A surface that mixes exposed hydrophobic groups with charges of both signs poses a double problem. A binder must cover the nonpolar patches while offering a partner to each charge it shields from water. This site on a DUF1330 domain-containing protein from unclassified Paracoccaceae is such a surface, with acidic helical residues beside arginines and aromatic rings. All structures and binding effects described here were computed, and none was measured.

Target sequence: MRGVLMKKAYGIVVYESILDEAKLEAYVELAPKAFDKYGAKFLTRGYPSVLKENARNERTVVVEFPSVEQAEAFYESDEYQLALEALGDGAVRSYKICEAF

Starting nanobody (VHH): QVQLVESGGGSVQAGGSLRLSCAASGSTSSIYGMGWFRQAPGKEREGVAALDVYKGKTYYANSVKGRFTVSLDNAKNTVYLQMNSLKPEDTALYYCAAARDEFFSLNWARWFQYWGQGTQVTVSA

Computed backbone of the complex, before any changes:
């Protein structure tokens, strides 16, 4: 029996600066637990291969979630919030959740 | 487009030594971390050792500290794993892995984007 399929969603994270590497290292130890729990799949992660226009050579992450609801639940989860607490002011980044077509 | 090719696996008696090699080719300037993971039958893949390619800092699982040494030959884009005092519990398929930024951890395979095919290490009692 088929129902309405949930559209995938993308967490799009663009770093502007790394201010404290130790805090980012602590984030790296904590964040995977949340990614695993919420079915996250990295589509890309790392420094860009090509830069155009005003782009900066900073870490860019695109992670795929099963739905917008799961992507937001991941962000608000206890597990991810602990990782964000560890990151603290160690990085400046933008984080957006975009629904797939 | 990074290819990783492991070699040096084999069978050895407990207490023996082996040296694994992992040659990286392709867009190797995009590699910031290289390391070794292993998986025994029926177990989850686990981190063994890694290094930061540019800063040279090394990381080891507690189970291998003092016995295993990871090193890099920059000229050959090759990472090595020297495994001494081998135990039967070291028996596993050993994978080379590489990370596309400097923020990775042995505790989490998901931070590594490139993987080799694996080389078998078997340690008999």
């Amino acid at each position: 029996m088929r129902g309405v399929l949930m559209k995938k969603a993308y967490g799009i994270v663009v770093y502007e600066s790394i201010l404290d590497e130790a805090k980012l290292e602590a984030y790296v130890e904590l964040a995977p637990k949340a990614f695993d729990k919420y079915g996250a799949k990295f589509l890309t992660r790392g420094y860009p291969s090509v830069l155009k226009e005003n782009a900066r050579n900073e870490r860019t992450v695109v992670v795929e979630f099963p739905s917008v609801e799961q992507a937001e639940a991941f962000y608000e989860s206890d597990e991810y919030q602990l990782a964000l607490e560890a990151l603290g002011d160690g990085a400046v980044r933008s984080y957006k959740i975009c629904e797939a077509f | 487009q990074v290819q990783l090719v492991e070699s040096g696996g084999g069978s050895v008696q407990a207490g023996g030594s082996l040296r694994l090699s992992c040659a990286a080719s392709g867009s190797t300037s995009s590699i910031y971390g290289m390391g070794w993971f292993r998986q025994a039958p029926g177990k989850e893949r686990e981190g063994v050792a890694a290094l930061d390619v540019y800063k040279g800092k090394t990381y080891y699982a507690n189970s291998v500290k003092g016995r295993f040494t990871v090193s890099l030959d920059n000229a050959k884009n090759t990472v090595y794993l020297q495994m001494n005092s081998l135990k039967p519990e070291d028996t596993a398929l050993y994978y080379c892995a590489a990370a596309r930024d400097e923020f990775f951890s042995l505790n989490w395979a998901r931070w590594f984007q490139y993987w080799g095919q694996g080389t078998q290490v078997t340690v008999s009692a």

Residues are numbered sequentially along each chain, without an antibody numbering scheme. The nanobody initially engaged mainly through its third binding loop, CDR3. Its D101 paired with target R45 and R59, its F103 lay against target L24 and neighbouring residues, and its W108, R110 and W111 gathered around target P32. Each round edited the best design so far, called the parent.

## Round 1: positions 30 and 111

S30→R in CDR1 and W111→Y in CDR3 were together predicted to improve binding. Tyrosine kept the tryptophan's packing against target V28, P32, F42 and R45 and its hydrogen bond to the V28 backbone, although a backbone hydrogen bond to R45 disappeared. The new arginine grazed target Y47 and P48, where serine had made no lasting contact. These small changes did not clearly explain the gain. Both edits were carried forward.

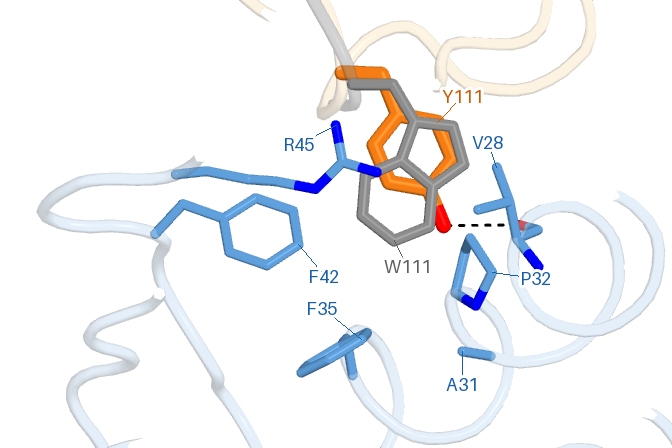
W111→Y beside target V28, P32, F42 and R45, with the old side chain gray, the new one orange and target residues blue. Dashes in these pictures mark polar contacts in a single prediction; only those that persist from model to model count as bonds in the text.

## Round 2: positions 30, 103 and 111

R30→Y, with F103→D and Y111→R in CDR3, was predicted to destabilize the complex severely. No reliable pose emerged, and the parent stayed. Binder F103 had rested against target I18, E21, L24, E25 and R59, so aspartate probably sacrificed packing while bringing negative charge near two glutamates. Arginine at 111 may likewise have been repelled by target R45.

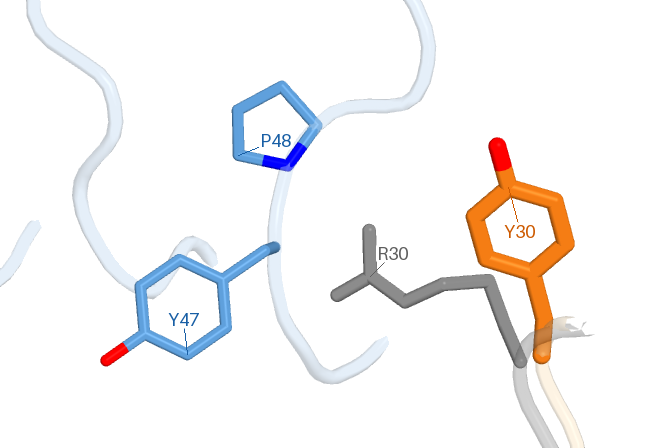
R30→Y near target Y47 and P48, with the variant laid onto the parent's pose.

## Round 3: position 103

The single edit F103→Y was predicted to be advantageous. The ring still packed against target I18, L24 and R59, and the backbone still hydrogen-bonded to target R45. Packing against target E21 and E25 gave way to a hydrogen bond with E21. The added hydroxyl apparently suited a nonpolar patch with an acidic rim, and Y103 entered the parent.

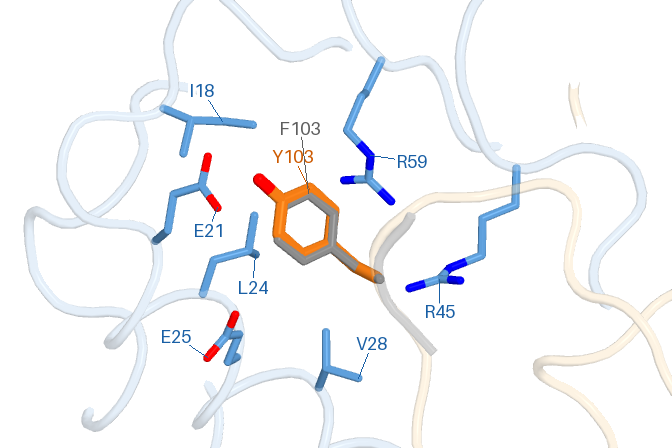
F103→Y among target I18, E21, L24, E25 and R59.

## Round 4: positions 104, 108 and 111

A large loss of binding was predicted for the CDR3 edits F104→T, W108→L and Y111→F, which were discarded. Binder W108 had covered target P32, F35, D36 and F42 and hydrogen-bonded to D36, whereas leucine only brushed P32 and R45. F111, lacking a hydroxyl, lost the bond to the target V28 backbone, while position 104 remained peripheral. Hydrogen bonds to target E29 also vanished, and new contacts with E25 and Y47 evidently did not compensate.

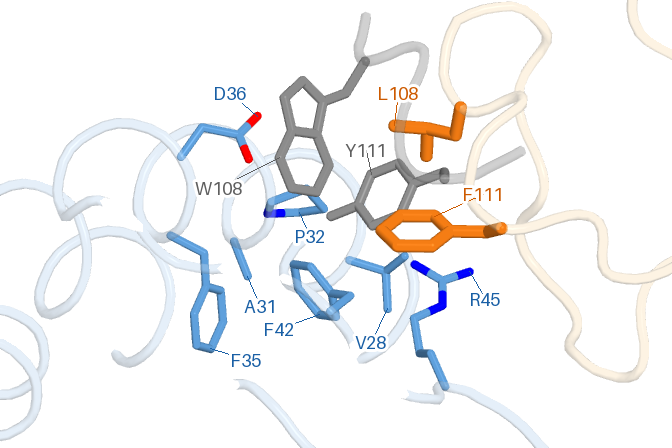
Y111→F and W108→L beside target V28, P32, F35, D36 and F42.

## Round 5: positions 55, 103 and 111

Combining K55→R in CDR2 with Y103→D and Y111→S was predicted to be highly damaging. The variant could not be placed with confidence and was dropped. Arginine could in principle have preserved the lysine's salt bridge to target E21, so the likelier cause was removal of both tyrosines, with their packing and hydrogen bonds.

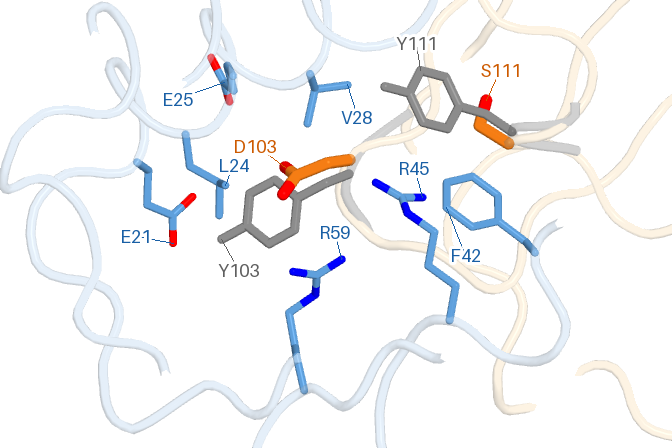
Y103→D and Y111→S overlaid on the parent's pose, near target E21, L24, V28 and F42.

## Round 6: positions 57, 99 and 100

K57→R in CDR2, with A99→M and R100→F in CDR3, was predicted to stabilize the complex. Neither K57 nor A99 had held a steady contact, but R57 formed a salt bridge to target E25 and M99 lightly touched target R45. Position 100 exchanged a glancing contact with target S49 for a backbone-to-backbone hydrogen bond with Y47.

Binder Y32 and E102 also gained packing against target Y47, and E102 no longer sat near the like charge of target E21, although binder N107 lost its bond to target E29. Better charge pairing and loop seating may both have contributed. All three edits were kept.

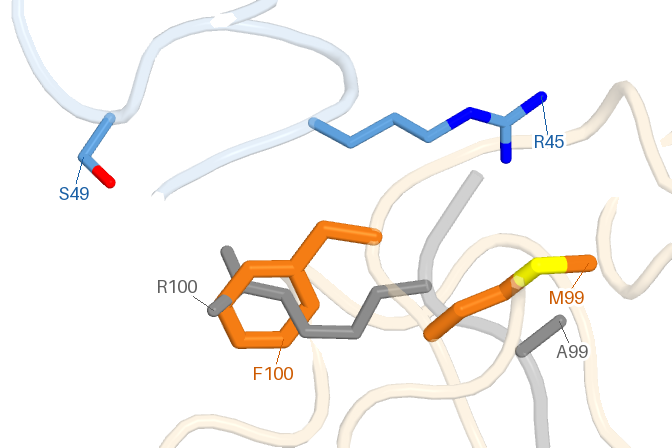
R100→F and A99→M beside target R45 and S49.

## Round 7: positions 30, 101 and 111

R30→S, D101→P and Y111→Q were predicted to impair binding greatly, and none was retained. No dependable structure resulted. In the parent, R30 hydrogen-bonded to target S49 and D101 bridged target R45 and R59. Proline removed that negative charge and may have distorted CDR3, while glutamine offered no ring to lay against target P32 and F42.

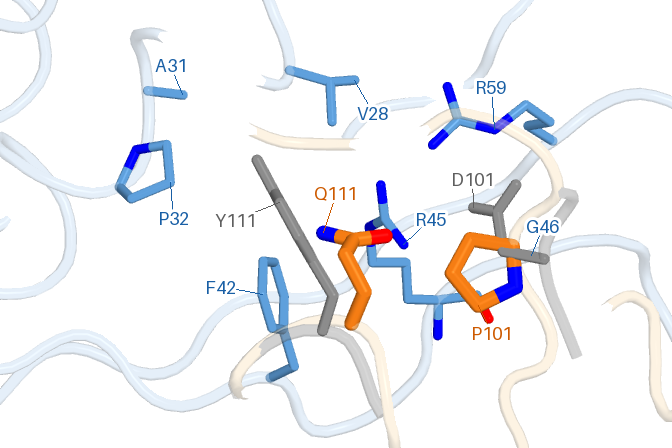
D101→P and Y111→Q superimposed on the parent's pose, with target P32, F42, R45 and R59.

## Round 8: positions 103, 105 and 111

With Y103→R, S105→V and Y111→F in CDR3, the complex was predicted to be strongly destabilized. Its geometry was uncertain, and the parent stood. Valine and phenylalanine lacked the hydroxyls suited to bonding with target E29 and the V28 backbone, respectively. Arginine at 103 might have paired with target E21, but would also have approached the positive target R59.

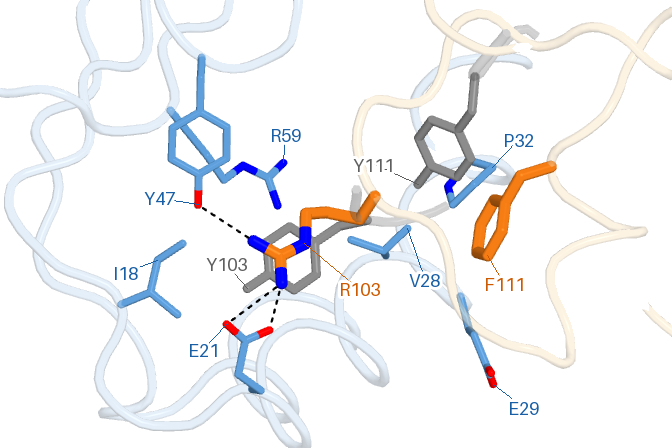
Y103→R and Y111→F with target I18, E21, V28, P32 and R59.

## Round 9: position 32

On its own, Y32→V in CDR1 was predicted to be severely damaging. The tyrosine had packed against target Y47, and the valine variant found no convincing binding mode. A short, branched side chain may have been unable to reach that ring or to support the neighbouring binder loops. The parent kept Y32.

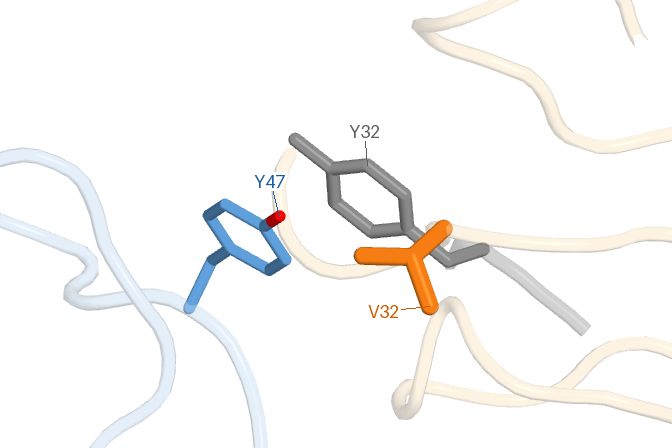
Y32→V beside target Y47.

## Round 10: positions 32, 108 and 110

Y32→R, with W108→Y and R110→G in CDR3, was predicted to be tolerated, leaving binding about unchanged. R32 still packed against target Y47, plausibly because arginine is long and ends in a flat group. Y108 retained packing with target P32, F35 and F42 but lost the hydrogen bond to D36. Glycine at 110 gave up a salt bridge to target D36 and a bond to the A40 backbone. Elsewhere, binder N107 regained target E29 while binder E102 released target Y47. The parent was not replaced.

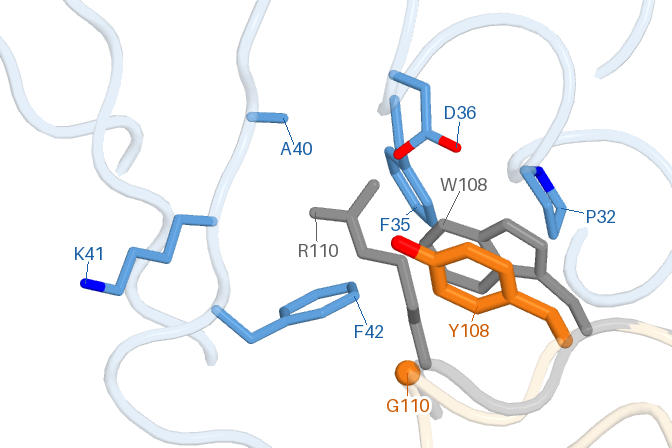
W108→Y and R110→G near target P32, F35, D36, A40 and F42.

## Round 11: positions 103, 105 and 110

Binding was predicted to be sharply impaired by Y103→S, S105→W and R110→I. The variant lacked a trustworthy pose and was set aside. Serine probably left the patch around target I18 and L24 uncovered, and tryptophan may have crowded target E29, the partner of binder S105. Losing the salt bridge from R110 seemed a weaker explanation, given round 10.

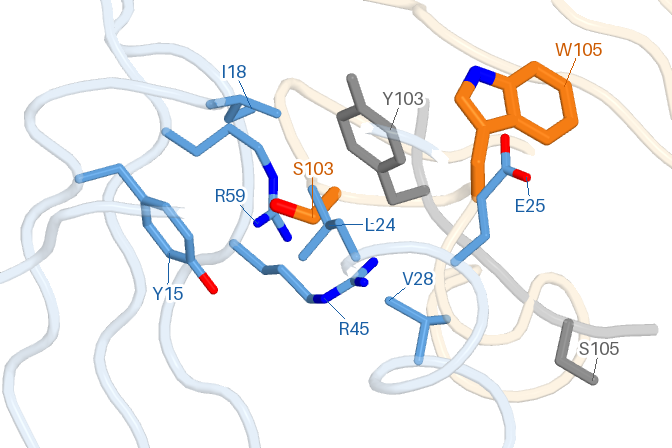
Y103→S and S105→W placed on the parent's pose, near target I18, L24, E25 and V28.

## Round 12: positions 101, 104 and 105

The CDR3 edits D101→N, F104→G and S105→I were predicted to destabilize the complex greatly and were rejected. With no reliable structure, only the old contacts offered clues. Asparagine preserved the aspartate's shape but not its charge toward target R45 and R59, and isoleucine could not replace the serine's hydrogen bond to target E29. F104 had scarcely met the target, although glycine may have loosened the loop.

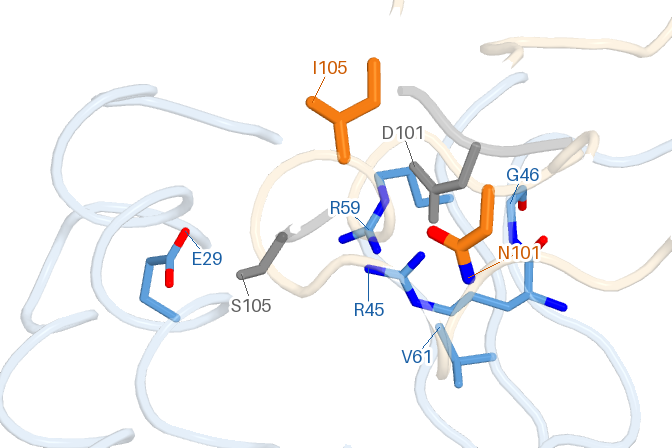
D101→N and S105→I laid onto the parent's pose beside target E29, R45 and R59.

## Round 13: positions 101, 111 and 113

D101→W, Y111→E and Q113→Y, all in CDR3, were predicted to be very damaging. No credible pose was obtained, and the parent remained. Tryptophan put neutral bulk where a small anion had met target R45, G46 and R59, while glutamate probably suited the nonpolar surface of target P32 and F42 poorly. Binder Q113 had only skimmed target R45.

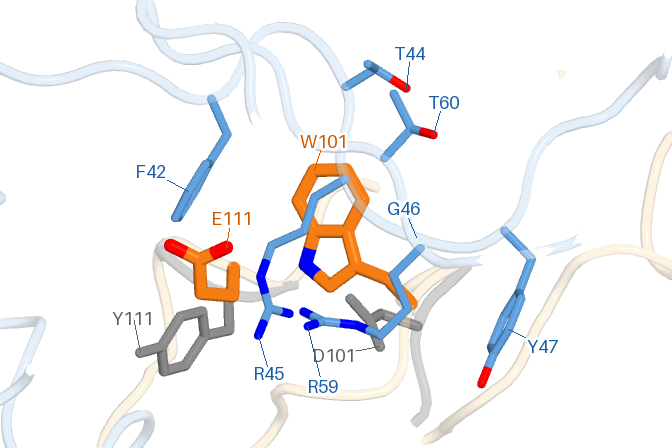
D101→W and Y111→E overlaid on the parent's pose, with target F42, R45, G46 and R59.

## Round 14: positions 101, 104 and 113

Together, D101→E, F104→Y and Q113→Y were predicted to impair binding severely, so they were not adopted. The binding mode was unresolved. Glutamate kept the charge, but its extra methylene may have misplaced the carboxylate between target R45 and R59. The other two positions had made only slight contacts, yet their edits could also have disturbed the loop.

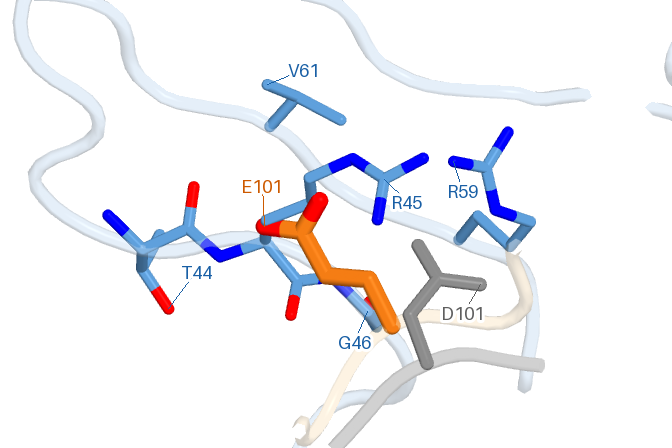
D101→E superimposed on the parent's pose near target R45, G46 and R59.

## Round 15: positions 102 and 104

The CDR3 pair E102→Y and F104→N was predicted to be strongly destabilizing and was discarded without yielding a clear pose. Binder E102 had packed against and hydrogen-bonded to target Y47, but those contacts had disappeared in round 10 without net cost. F104 only brushed target V28, E29 and R45. The contacts therefore did not explain so large a loss.

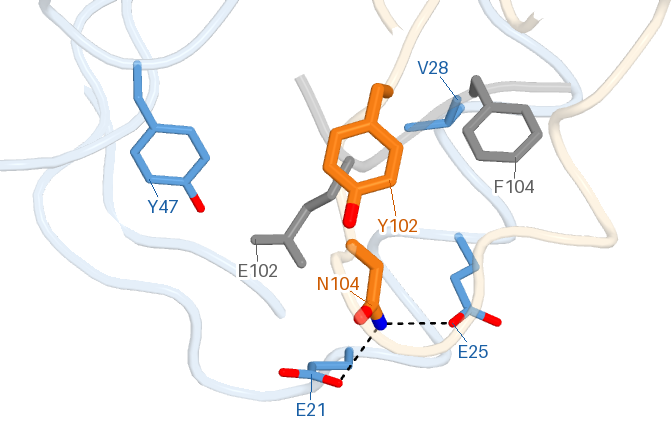
E102→Y and F104→N with target E21, E25, V28 and Y47.

## Round 16: positions 32, 101 and 103

Heavy damage to binding was predicted for Y32→E, D101→R and Y103→K. The variant had no well-defined placement, and the parent stood. Reversing the charge at 101 probably turned attraction to target R45 and R59 into repulsion. The other edits removed the rings that had lain against target Y47 and against I18 and L24.

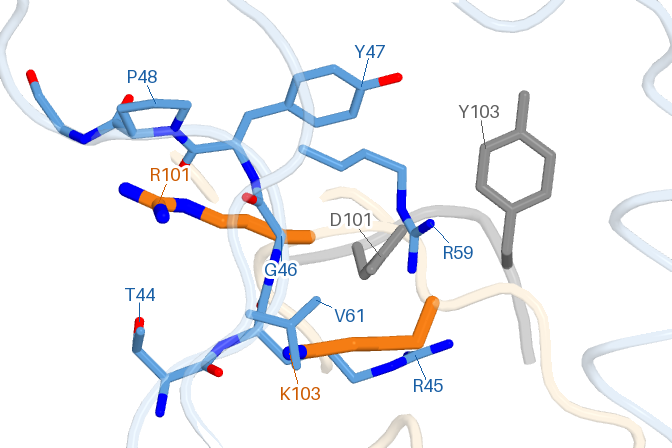
Y103→K and D101→R placed on the parent's pose, near target R45, G46, Y47 and R59.

## Round 17: positions 57, 103 and 113

R57→Y, Y103→S and Q113→A were predicted to impair binding greatly and went no further. The complex could not be modelled reliably. Tyrosine could not maintain the arginine's salt bridge to target E25, and serine was presumably too small to span target I18, L24 and R59. Alanine at 113 removed little direct contact.

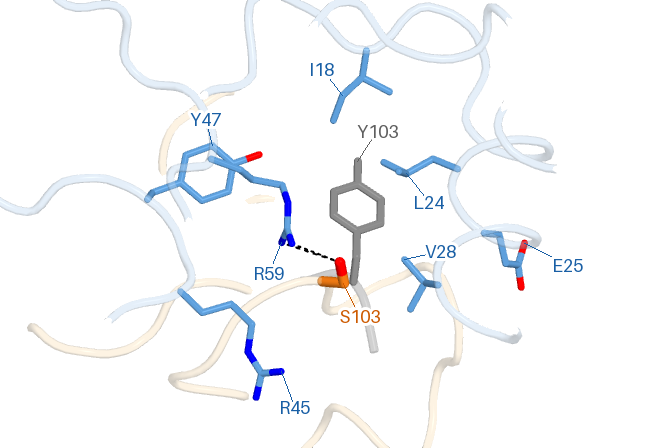
Y103→S among target I18, L24, E25, R45 and R59.

## Round 18: position 32

Y32→F alone was predicted to be tolerated, with essentially no change in binding. Phenylalanine packed against target Y47 as tyrosine had, although binder E102 moved near the like charge of target E21. Set beside the valine result, this suggested that reach and a flat surface mattered more than the hydroxyl. The parent was unchanged.

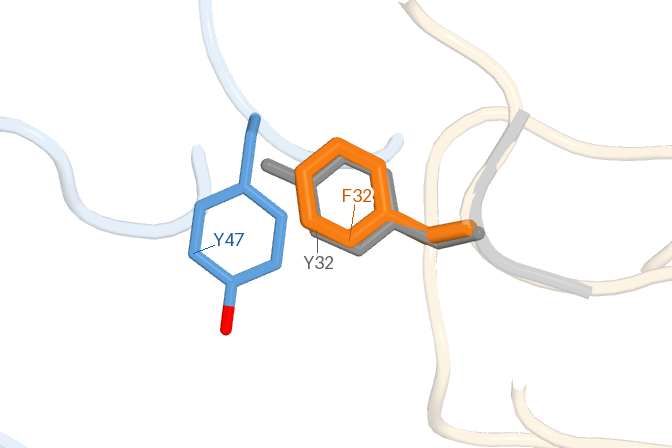
Y32→F beside target Y47.

## Round 19: positions 32, 54 and 108

Y32→R in CDR1, Y54→R in CDR2 and W108→Y in CDR3 were predicted to improve binding, and all were carried forward. Y54 had made no persistent contact, whereas R54 formed a salt bridge to target E21. R32 preserved packing against target Y47. Y108 kept target P32 and the hydrogen bond to D36 but released F35 and F42, and hydrogen bonds to target S49 and Y47 were lost elsewhere. The new salt bridge was a plausible source of the gain, though no variant isolated it.

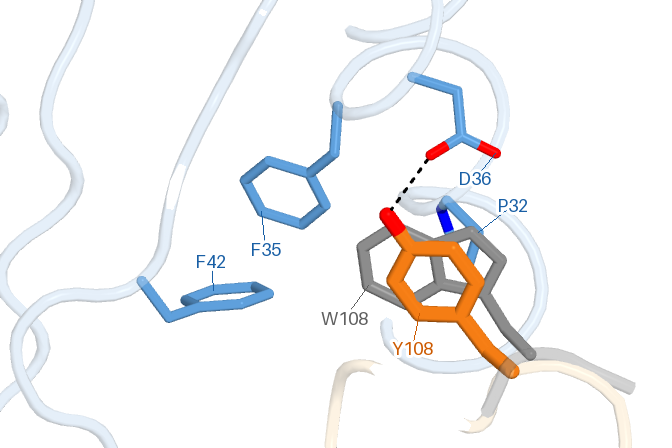
W108→Y beside target P32, F35, D36 and F42.

## The resulting design

The round 19 variant was the best overall, with a confidently modelled interface and predicted binding far better than that of the starting nanobody.

Final sequence: QVQLVESGGGSVQAGGSLRLSCAASGSTSRIRGMGWFRQAPGKEREGVAALDVRKGRTYYANSVKGRFTVSLDNAKNTVYLQMNSLKPEDTALYYCAAMFDEYFSLNYARYFQYWGQGTQVTVSA

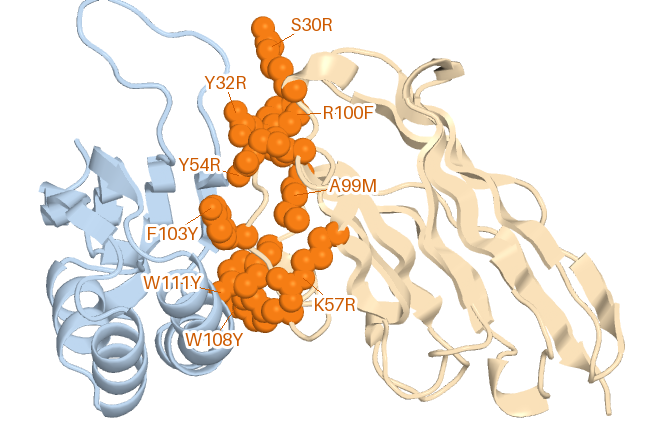
The whole final complex, with the target pale blue, the binder pale orange and side chains that differ from the start as orange spheres.

## What this target wants from a binder

The predictions favored an interface built on three CDR3 residues. Aspartate at 101 paired with target R45 and R59. Tyrosines at 103 and 111 each combined nonpolar packing with a hydrogen bond, to target E21 and the V28 backbone respectively. Of these preferences, only tyrosine over phenylalanine at 103 was tested alone.

Around that core, the favored designs placed positive CDR2 side chains at 54, 55 and 57 opposite target E21 and E25, and serine at 105 beside target E29. Target Y47 was met by the binder's backbone at 100 and by an aromatic ring or arginine at 32. Position 108 accepted tryptophan or tyrosine, and R110 was dispensable in one combination.

The predictions argued against valine at 32, and against every combination that replaced D101 or Y111, put a small or charged residue at 103, or altered F104 or S105. Because those edits came in groups, their individual costs remained uncertain. The pattern favored preserving the core's shape and charge while adding complementary charges at its rim.